The binder covers a patch of a bacterial GAF domain-containing protein where short strands lie between helices and an acidic loop. The strands offer small, mostly nonpolar residues and exposed backbone, and the neighboring helices add tryptophans and polar side chains.

The target sequence is MTALTTDPVTSVDRLAEIAALDLFSPAAQTVLDRFARRAAQHLGLPVGLITVVLDDAQVMAGAHGLAGWMAQTRGVPLEWSFCRTPVATGKRHVITNAAVDATQRDNPLVTLEGVRCYAGSPLVTSRGQVLGTCCVLGNDPREFTADELRSLDLMAAEVVAQLEATREDPRG

The starting design, a 68-residue minibinder, is GLEKYRKPMDNPNNSFIGIPKAVQELLDSGNVTEEDIEEVLEMIEEASKNYPKFWKFHGPKLLEKLRN

Here is the predicted structure of the unmutated complex.
């Protein structure tokens, strides 16, 4: 009961900002897939994502390196999302080894899909809303350097700049 | 034929796995019938009870793959 009324994930303003951006069109997916690929390749990890966190699920609006059901669905239930933490805090989130992390070790992405490392930088809009993340994942534990994490933050900012450049201005 | 993908959906989270696997099996078969499409639609409708925003958005995309 305790999180529903103050949970940033369910914020009406945040969800309205998500609805106002072009995040899910084929054109948006092409752009966001490129950003996801850049993140994965730059950090040397198999998976990169541009995620959008809804109040029921995480959508992989951009993706590189997904296979199987994740490539088809491009989403996970919100309960499995690592990206809800950066949405809630507004801060980068890093998991060196999810298998020994007290909060994530029983997560099906860890137990069924073998995820071990994660780094996600928040997608913060000019109005202060956090949409989701620019993130990377891998199947082995991994330390991230300060330079790698700074690069991820810069890519997240670049993603937001691209998205806001395509926002329609409401005028007659 | 798609019952093996519905049984895990007793846990609603598993719809994110079962539905795409069902769709992929049908695409791989090369022989998608209207009955197959109706069964996938029923799976999506059931999943939508727990994940309405996600499946409202993604359901039509998956069904379109089956219709070419």
């Amino acid at each position: 009961m305790t999180a529903l009324t103050t949970d940033p994930v369910t914020s009406v303003d945040r969800l309205a900002e998500i609805a106002a951006l072009d995040l899910f069109s084929p054109a948006a997916q092409t752009v966001l897939d490129r950003f996801a690929r850049r993140a994965a390749q730059h950090l040397g990890l198999p998976v990169g994502l541009i995620t959008v966190v809804l109040d029921d699920a995480q959508v992989m609006a951009g993706a590189h390196g997904l296979a199987g059901w994740m490539a088809q669905t491009r989403g996970v239930p919100l309960e499995w999302s690592f990206c809800r933490t950066p949405v809630a805090t507004g801060k980068r989130h890093v998991i060196t080894n999810a298998a020994v992390d007290a909060t994530q070790r029983d997560n099906p992405l860890v137990t069924l899909e073998g995820v071990r490392c994660y780094a996600g930088s928040p997608l913060v809009t000019s109005r202060g809303q956090v949409l989701g993340t620019c993130c990377v994942l891998g199947n082995d534990p991994r330390e991230f350097t300060a330079d790698e994490l700074r690069s991820l933050d810069l890519m997240a900012a670049e993603v937001v700049a691209q998205l806001e450049a395509t926002r329609e201005d409401p005028r007659g | 034929g798609l019952e093996k993908y519905r049984k895990p959906m007793d846990n609603p989270n598993n719809s994110f796995i079962g539905i795409p696997k069902a769709v992929q099996e049908l695409l791989d078969s090369g022989n998608v019938t209207e009955e197959d499409i109706e069964e996938v639609l029923e799976m999506i409708e059931e999943a939508s009870k727990n994940y309405p925003k996600f499946w409202k958005f993604h359901g039509p995309k998956l069904l379109e793959k089956l219709r070419n």

At the start, the binder's second helix lies against target Trp69, Gln72, Pro77 and Trp80, while its fourth helix reaches target Phe24, Asp55, Asp56 and Val59. Both meet the target at Ala57, Thr73 and Gly75. All structures and effects on binding described here are computed predictions, not laboratory measurements.

H58Q replaces a fourth-helix histidine that hydrogen-bonds to the backbone of target Thr73. Against the starting design, it is predicted to make a better binder, and it becomes the running best. Gln58 keeps the bond, while binder Phe54 gains contact with target Arg74 and binder Phe57 with target Leu54. The flexible amide may let the helix settle more closely.

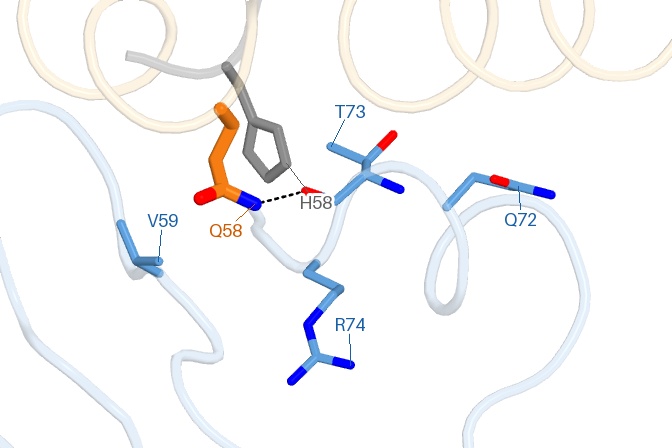
H58Q near target Gln72, Thr73 and Arg74, with the old side chain in gray, the new one in orange and target residues in blue. These views use one predicted model apiece and draw its polar contacts as dashes; the text follows the consensus of the predictions, so the two can differ.

I17V, N50Y, K53W and F54Y are made together. Beforehand, binder Ile17 rests on target Trp69 and Trp80, Asn50 grazes target Asp56, Lys53 forms a salt bridge with target Asp55, and Phe54 covers the strands. According to the structural model, the combination sharply decreases binding. No reliable bound arrangement emerges, so although the lost charge and added bulk are plausible causes, no single mutation can be blamed.

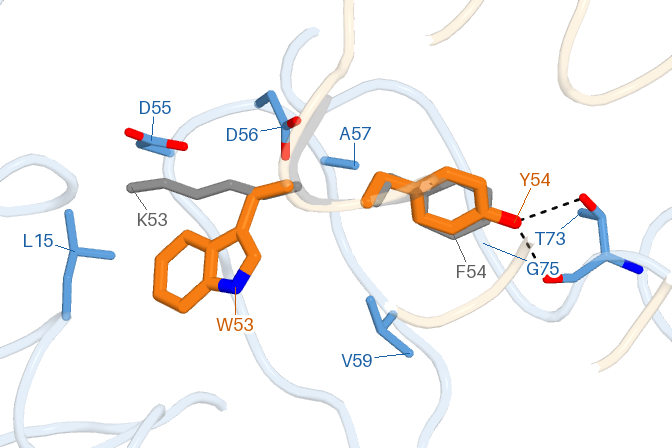
F54Y and K53W beside target Asp55, Asp56, Ala57 and Val59.

Q58I removes the amide that bonds to the backbone of target Thr73. Its computed effect on binding is unfavorable. Ile58 still touches that threonine, but its side chain cannot hydrogen-bond, and binder Phe54 loses target Arg74. Since histidine and glutamine both make the bond, the position appears to suit a donor.

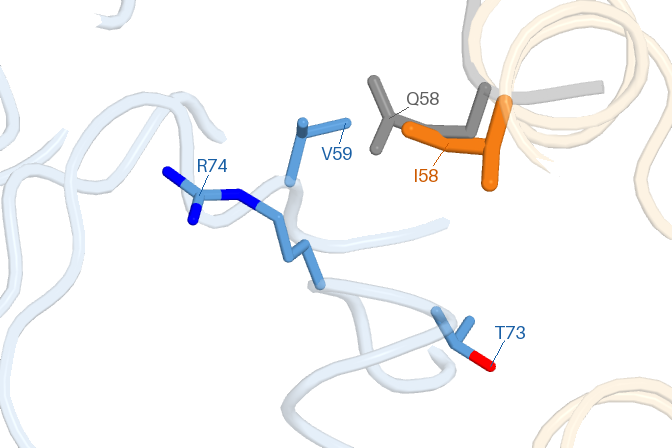
Q58I with target Val59, Thr73 and Arg74.

K61Y exchanges a fourth-helix lysine that hydrogen-bonds to the backbone of target Phe24. Compared with the running best, it is predicted to roughly preserve affinity, and it is not kept. Tyr61 finds no lasting partner, which suggests that the lysine's bond contributes little, perhaps because water competes for it.

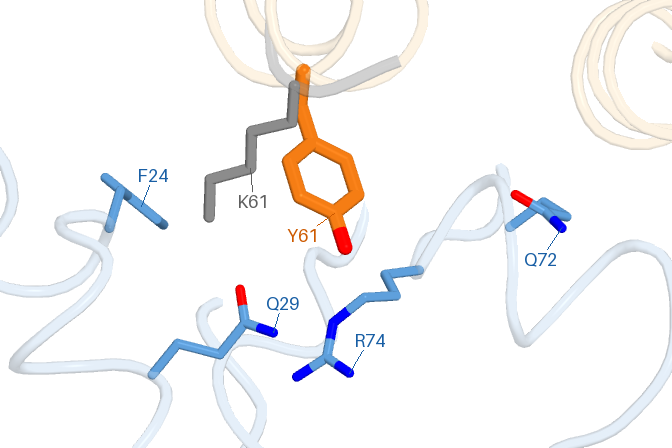
K61Y near target Phe24 and Gln29.

P20L alters a second-helix proline that sits against target Trp69, Gln72 and Thr73. Predicted affinity falls steeply. The binder can no longer be placed with confidence, and a reasonable inference is that leucine is too large for a spot where the two proteins approach closely.

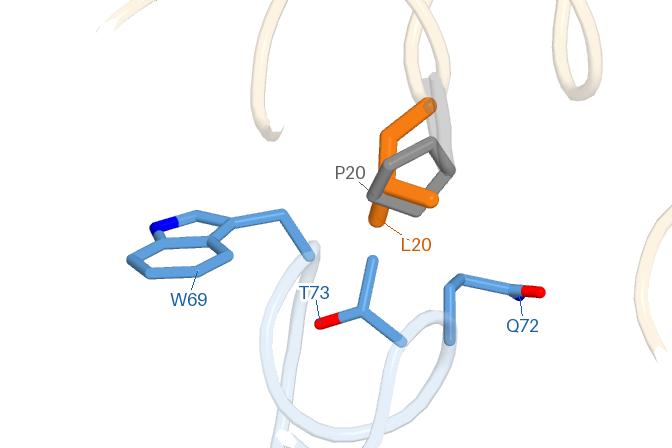
P20L with target Trp69, Gln72 and Thr73.

F54Q removes a ring that lies across target Ala57, Val59, Thr73, Arg74 and Gly75. The model reports essentially unaltered binding, and phenylalanine stays. Gln54 retains the main-chain bond to target Asp56 and bonds to the backbone of target Thr73, as binder Gln58 ceases to do. Binder Pro12 now meets target Pro77 and Trp80, and binder Pro52 meets target Asp56. These gains may offset the lost ring.

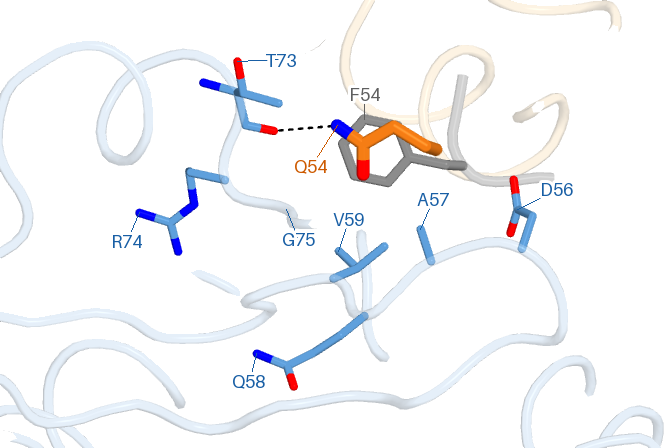
F54Q among target Asp56, Ala57, Val59 and Thr73.

K65N shortens a fourth-helix side chain that hydrogen-bonds to target Gln72. Against the running best, it is predicted to leave binding about the same, and it is set aside. Asn65 makes no persistent contact, so the bond appears dispensable.

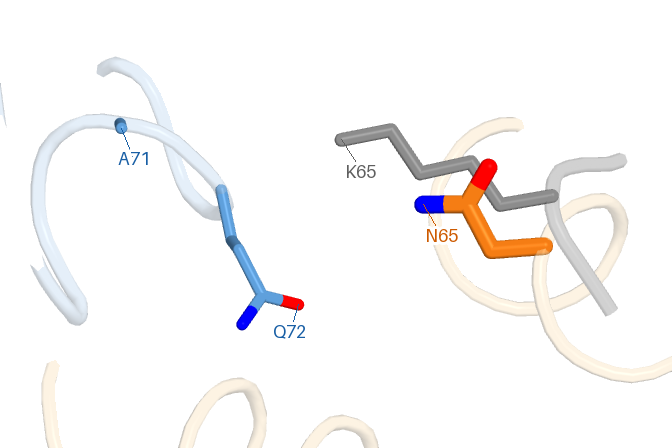
K65N beside target Ala71 and Gln72.

N14S changes a second-helix residue that has no stable contact with the target. According to the structural model, binding is essentially unaffected, and the running best stands. Serine makes no lasting contact either, which probably explains the indifference.

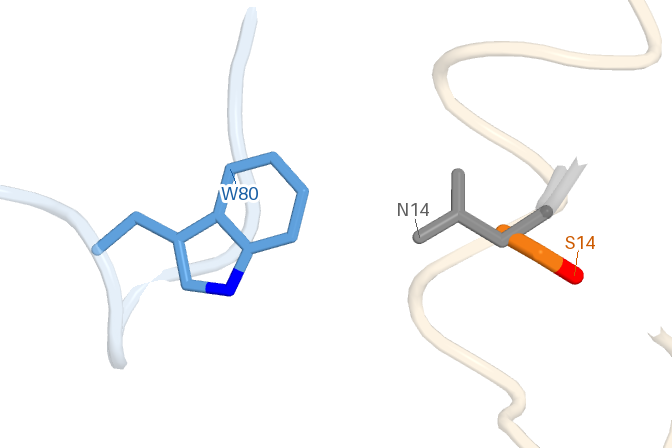
N14S with target Trp80.

M9S replaces a first-helix methionine that lies away from the interface. The computed verdict is neutral, and the mutation is not retained. Ser9 also stays clear of the target, and the methionine's bulk seems unnecessary for supporting the binding face.

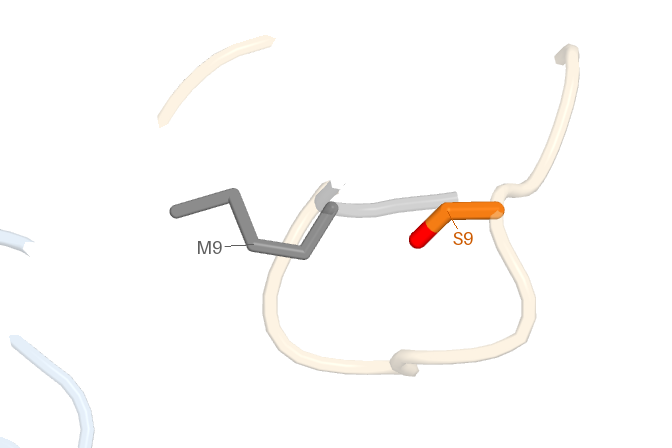
M9S, with the old binder laid onto the new pose and no target residue close enough to draw.

L62Y puts a phenol in place of a fourth-helix leucine that leans on target Gln72. Compared with the running best, it is predicted to reduce affinity. Tyr62 keeps that contact and adds hydrogen bonds to the backbone of target Gln72 and Thr73 and to the threonine's side chain. The contacts do not explain the loss, although new bonds need not repay the cost of stripping water from polar groups.

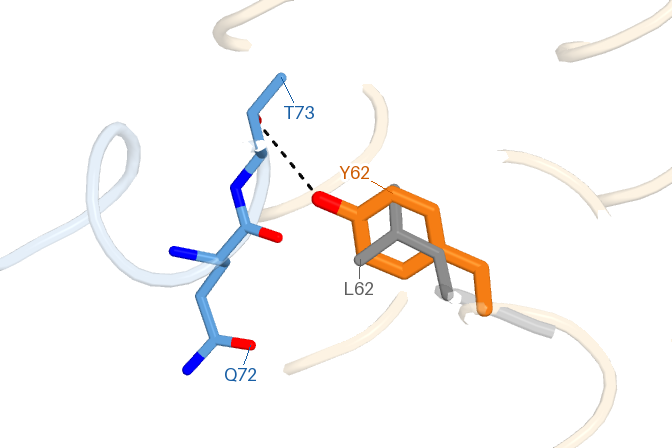
L62Y beside target Gln72 and Thr73.

F16V, I17V, K53R and W55F form one variant. Binder Phe16 spans target Ala57, Thr73 and Gly75 through Pro77, Ile17 touches target Trp69 and Trp80, Lys53 pairs with target Asp55, and Trp55 brushes target Thr73. Predicted affinity goes down. The binder shifts, with Val16 on target Trp69, Pro77 and Trp80, Val17 on Trp69 alone, Arg53 in a salt bridge with target Glu79, and Phe55 disengaged. Binder Gln24 also loses its bond to target Gln72. The smaller valines may fail to hold the original register, but their effect is not isolated.

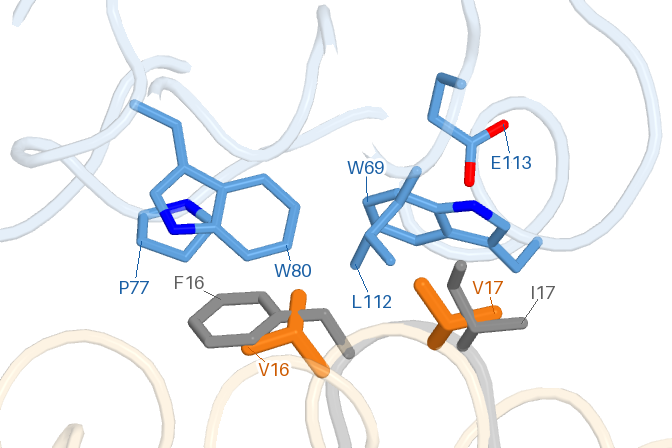
F16V and I17V near target Trp69, Pro77 and Trp80, with the old binder laid onto the new pose.

F54I substitutes a branched aliphatic group for the ring that stretches from target Ala57 and Val59 to Gly75. The model reports impaired binding. Ile54 keeps target Asp56, Ala57 and Val59 but loses Thr73, Arg74 and Gly75, despite small gains elsewhere in the interface. Unlike glutamine, it offers no hydrogen bond in exchange, which may account for the difference.

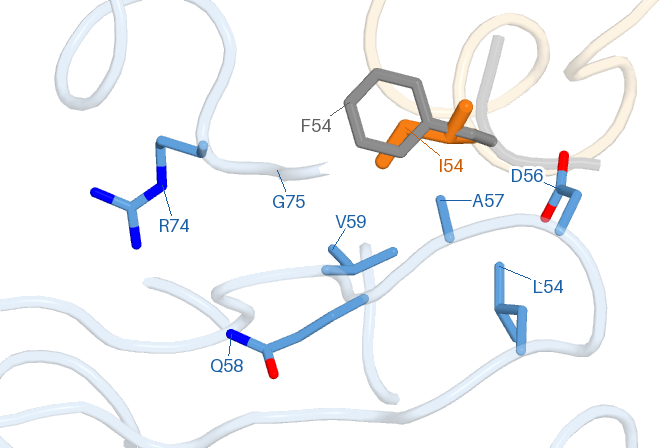
F54I with target Ala57, Val59, Arg74 and Gly75.

F16A strips the ring from the residue covering target Ala57, Thr73, Gly75, Val76 and Pro77. Against the running best, it is predicted to leave a far poorer binder. No dependable complex is obtained. A methyl group presumably cannot fill the space over these small residues, which points to binder Phe16 as an anchor.

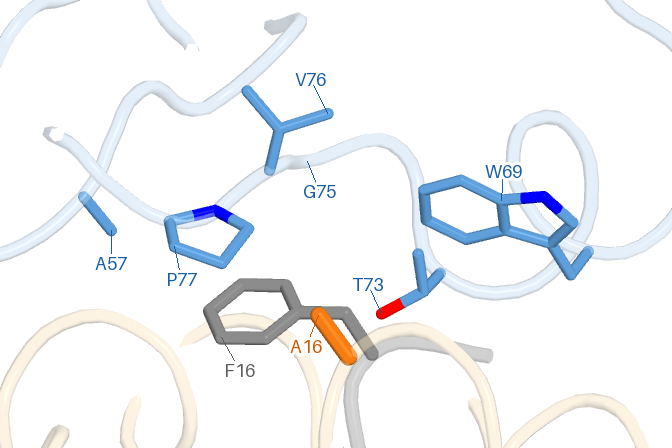
F16A among target Ala57, Gly75, Val76 and Pro77.

N13Q lengthens a second-helix asparagine that touches target Pro77 and Trp80 in the starting design but has no firm contact in the running best. According to the structural model, it increases binding, and it is carried forward with H58Q. Gln13 lies against target Pro77, Glu79 and Trp80 and hydrogen-bonds to the tryptophan, while binder Tyr51 gains a bond to target Glu79. The extra methylene probably supplies the necessary reach.

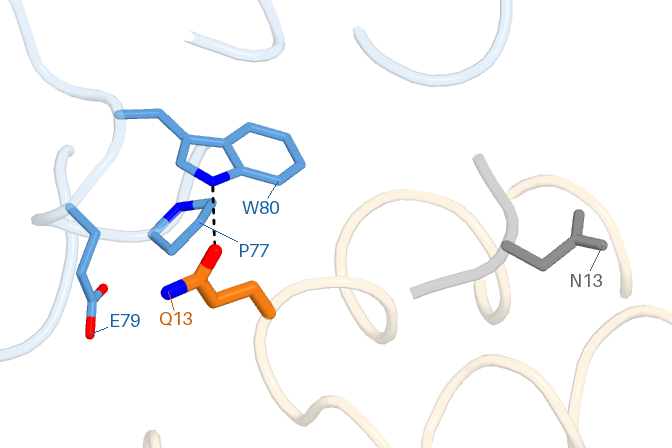
N13Q near target Pro77, Glu79 and Trp80, with the old binder laid onto the new pose.

F54M trades the ring over target Ala57, Val59 and Thr73 through Gly75 for a flexible thioether. Its computed effect is unfavorable. Met54 misses target Val59 and Arg74, and binder Gln13 loses much of its hold, including the bond to target Trp80, although binder Pro12 gains contact there. As with isoleucine, hydrophobicity alone seems not to replace the broad ring.

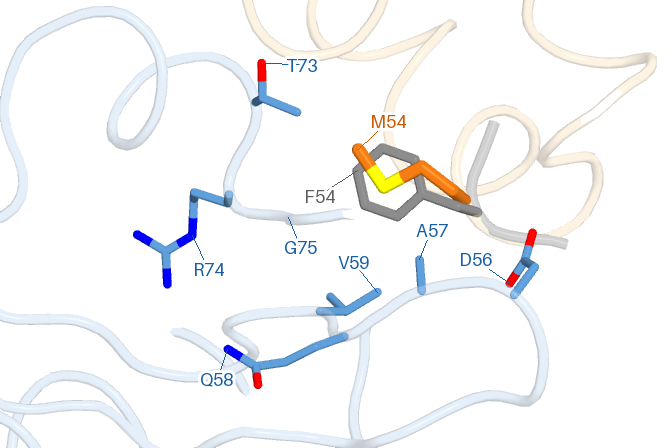
F54M with target Ala57, Val59, Thr73 and Arg74.

P20G removes the proline ring that rests on target Trp69 and Gln72. Compared with the running best, it is predicted to enhance affinity, and it is kept. Gly20 makes a main-chain hydrogen bond to target Thr73, binder Val23 and Gln24 close onto target Gln72, and binder Trp55 settles on target Thr73. Glycine is minimal in size and has the amide hydrogen that proline lacks, so it probably allows a closer approach, consistent with the result for leucine.

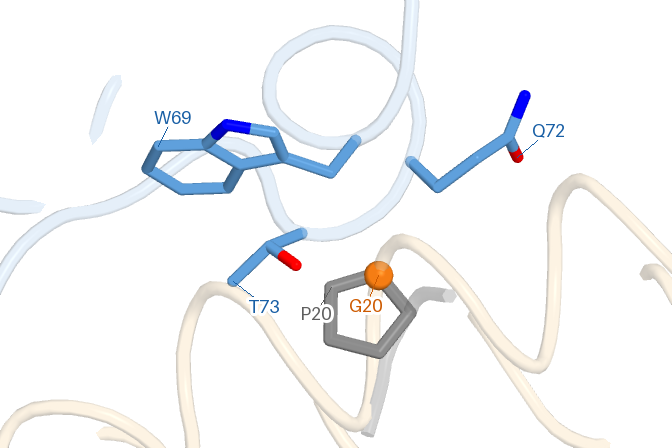
P20G beside target Trp69, Gln72 and Thr73.

K21Q neutralizes a second-helix lysine that lies along target Trp69. Predicted affinity stays about level, and the running best is unchanged. Gln21 only skims the indole, suggesting that neither the charge nor this contact matters much.

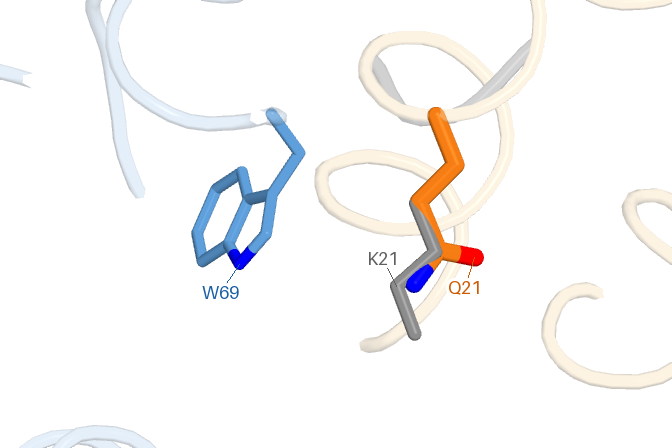
K21Q with target Trp69.

P8M, K21Q, F57I and K65N are combined. Binder Pro8, in the first helix, has no regular partner, Lys21 touches target Trp69, Phe57 meets target Phe24 and Leu54, and Lys65 bonds to target Gln72. The model reports improved binding, and all four are carried forward. Met8 remains off the interface, Gln21 rests on target Trp69, Ile57 keeps only target Phe24, and Asn65 scarcely reaches target Gln72. K21Q and K65N are each neutral alone, which hints at P8M, F57I or a joint effect, but the contacts do not explain the gain.

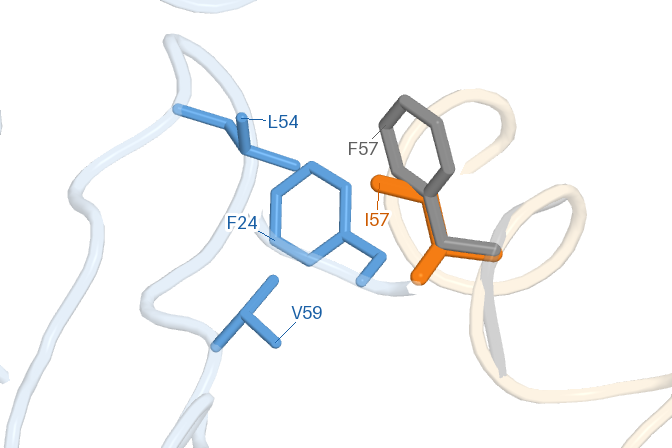
F57I near target Phe24, Leu54 and Val59.

Q21M makes the side chain resting on target Trp69 nonpolar. Against the running best, it is predicted to leave binding much the same, and it is not adopted. Met21 lies on the same indole. Lysine, glutamine and methionine thus behave similarly, perhaps because the chemistry of the tip matters little here.

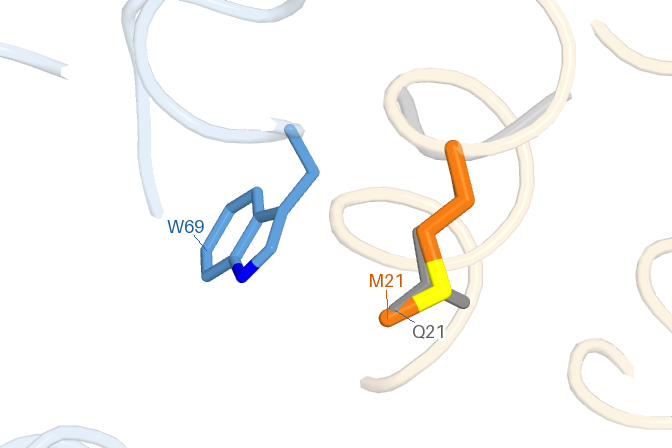
Q21M beside target Trp69.

The best design overall carries P8M, N13Q, P20G, K21Q, F57I, H58Q and K65N, and it is predicted to bind far better than the start, with a confidently modelled interface.

Its sequence is GLEKYRKMMDNPQNSFIGIGQAVQELLDSGNVTEEDIEEVLEMIEEASKNYPKFWKIQGPKLLENLRN

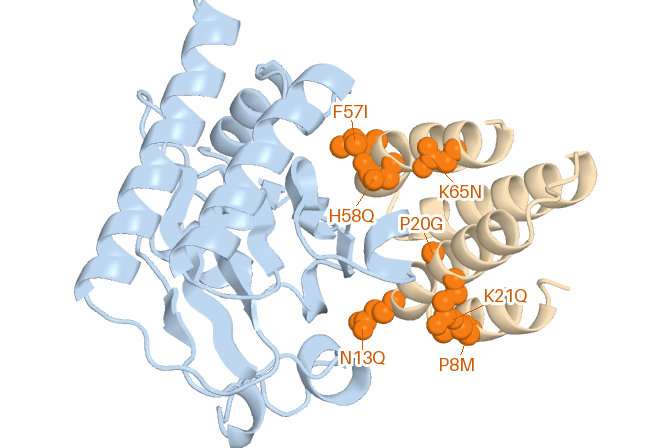
The final complex, with the target in pale blue, the binder in pale orange and the side chains that differ from the start as orange spheres.

For this target, the predictions favor aromatic rings over the strands, with binder Phe16 on target Gly75 through Pro77 and binder Phe54 across target Ala57, Val59 and Thr73 through Gly75. Of the single replacements tried at 54, only glutamine holds level. They also favor glycine at binder position 20 for a close approach to target Thr73, glutamine at 58 to bond to that residue's backbone, and glutamine at 13 to reach target Trp80. Binder Ile17 on the tryptophans and Lys53 at the acidic loop are retained, though neither is tested alone, and isoleucine is accommodated at 57. Binder positions 9, 14, 21, 61 and 65 tolerate the substitutions tried. The predictions argue against shrinking position 16, adding bulk at 20, placing isoleucine or methionine at 54, removing the donor at 58, and introducing tyrosine at 62.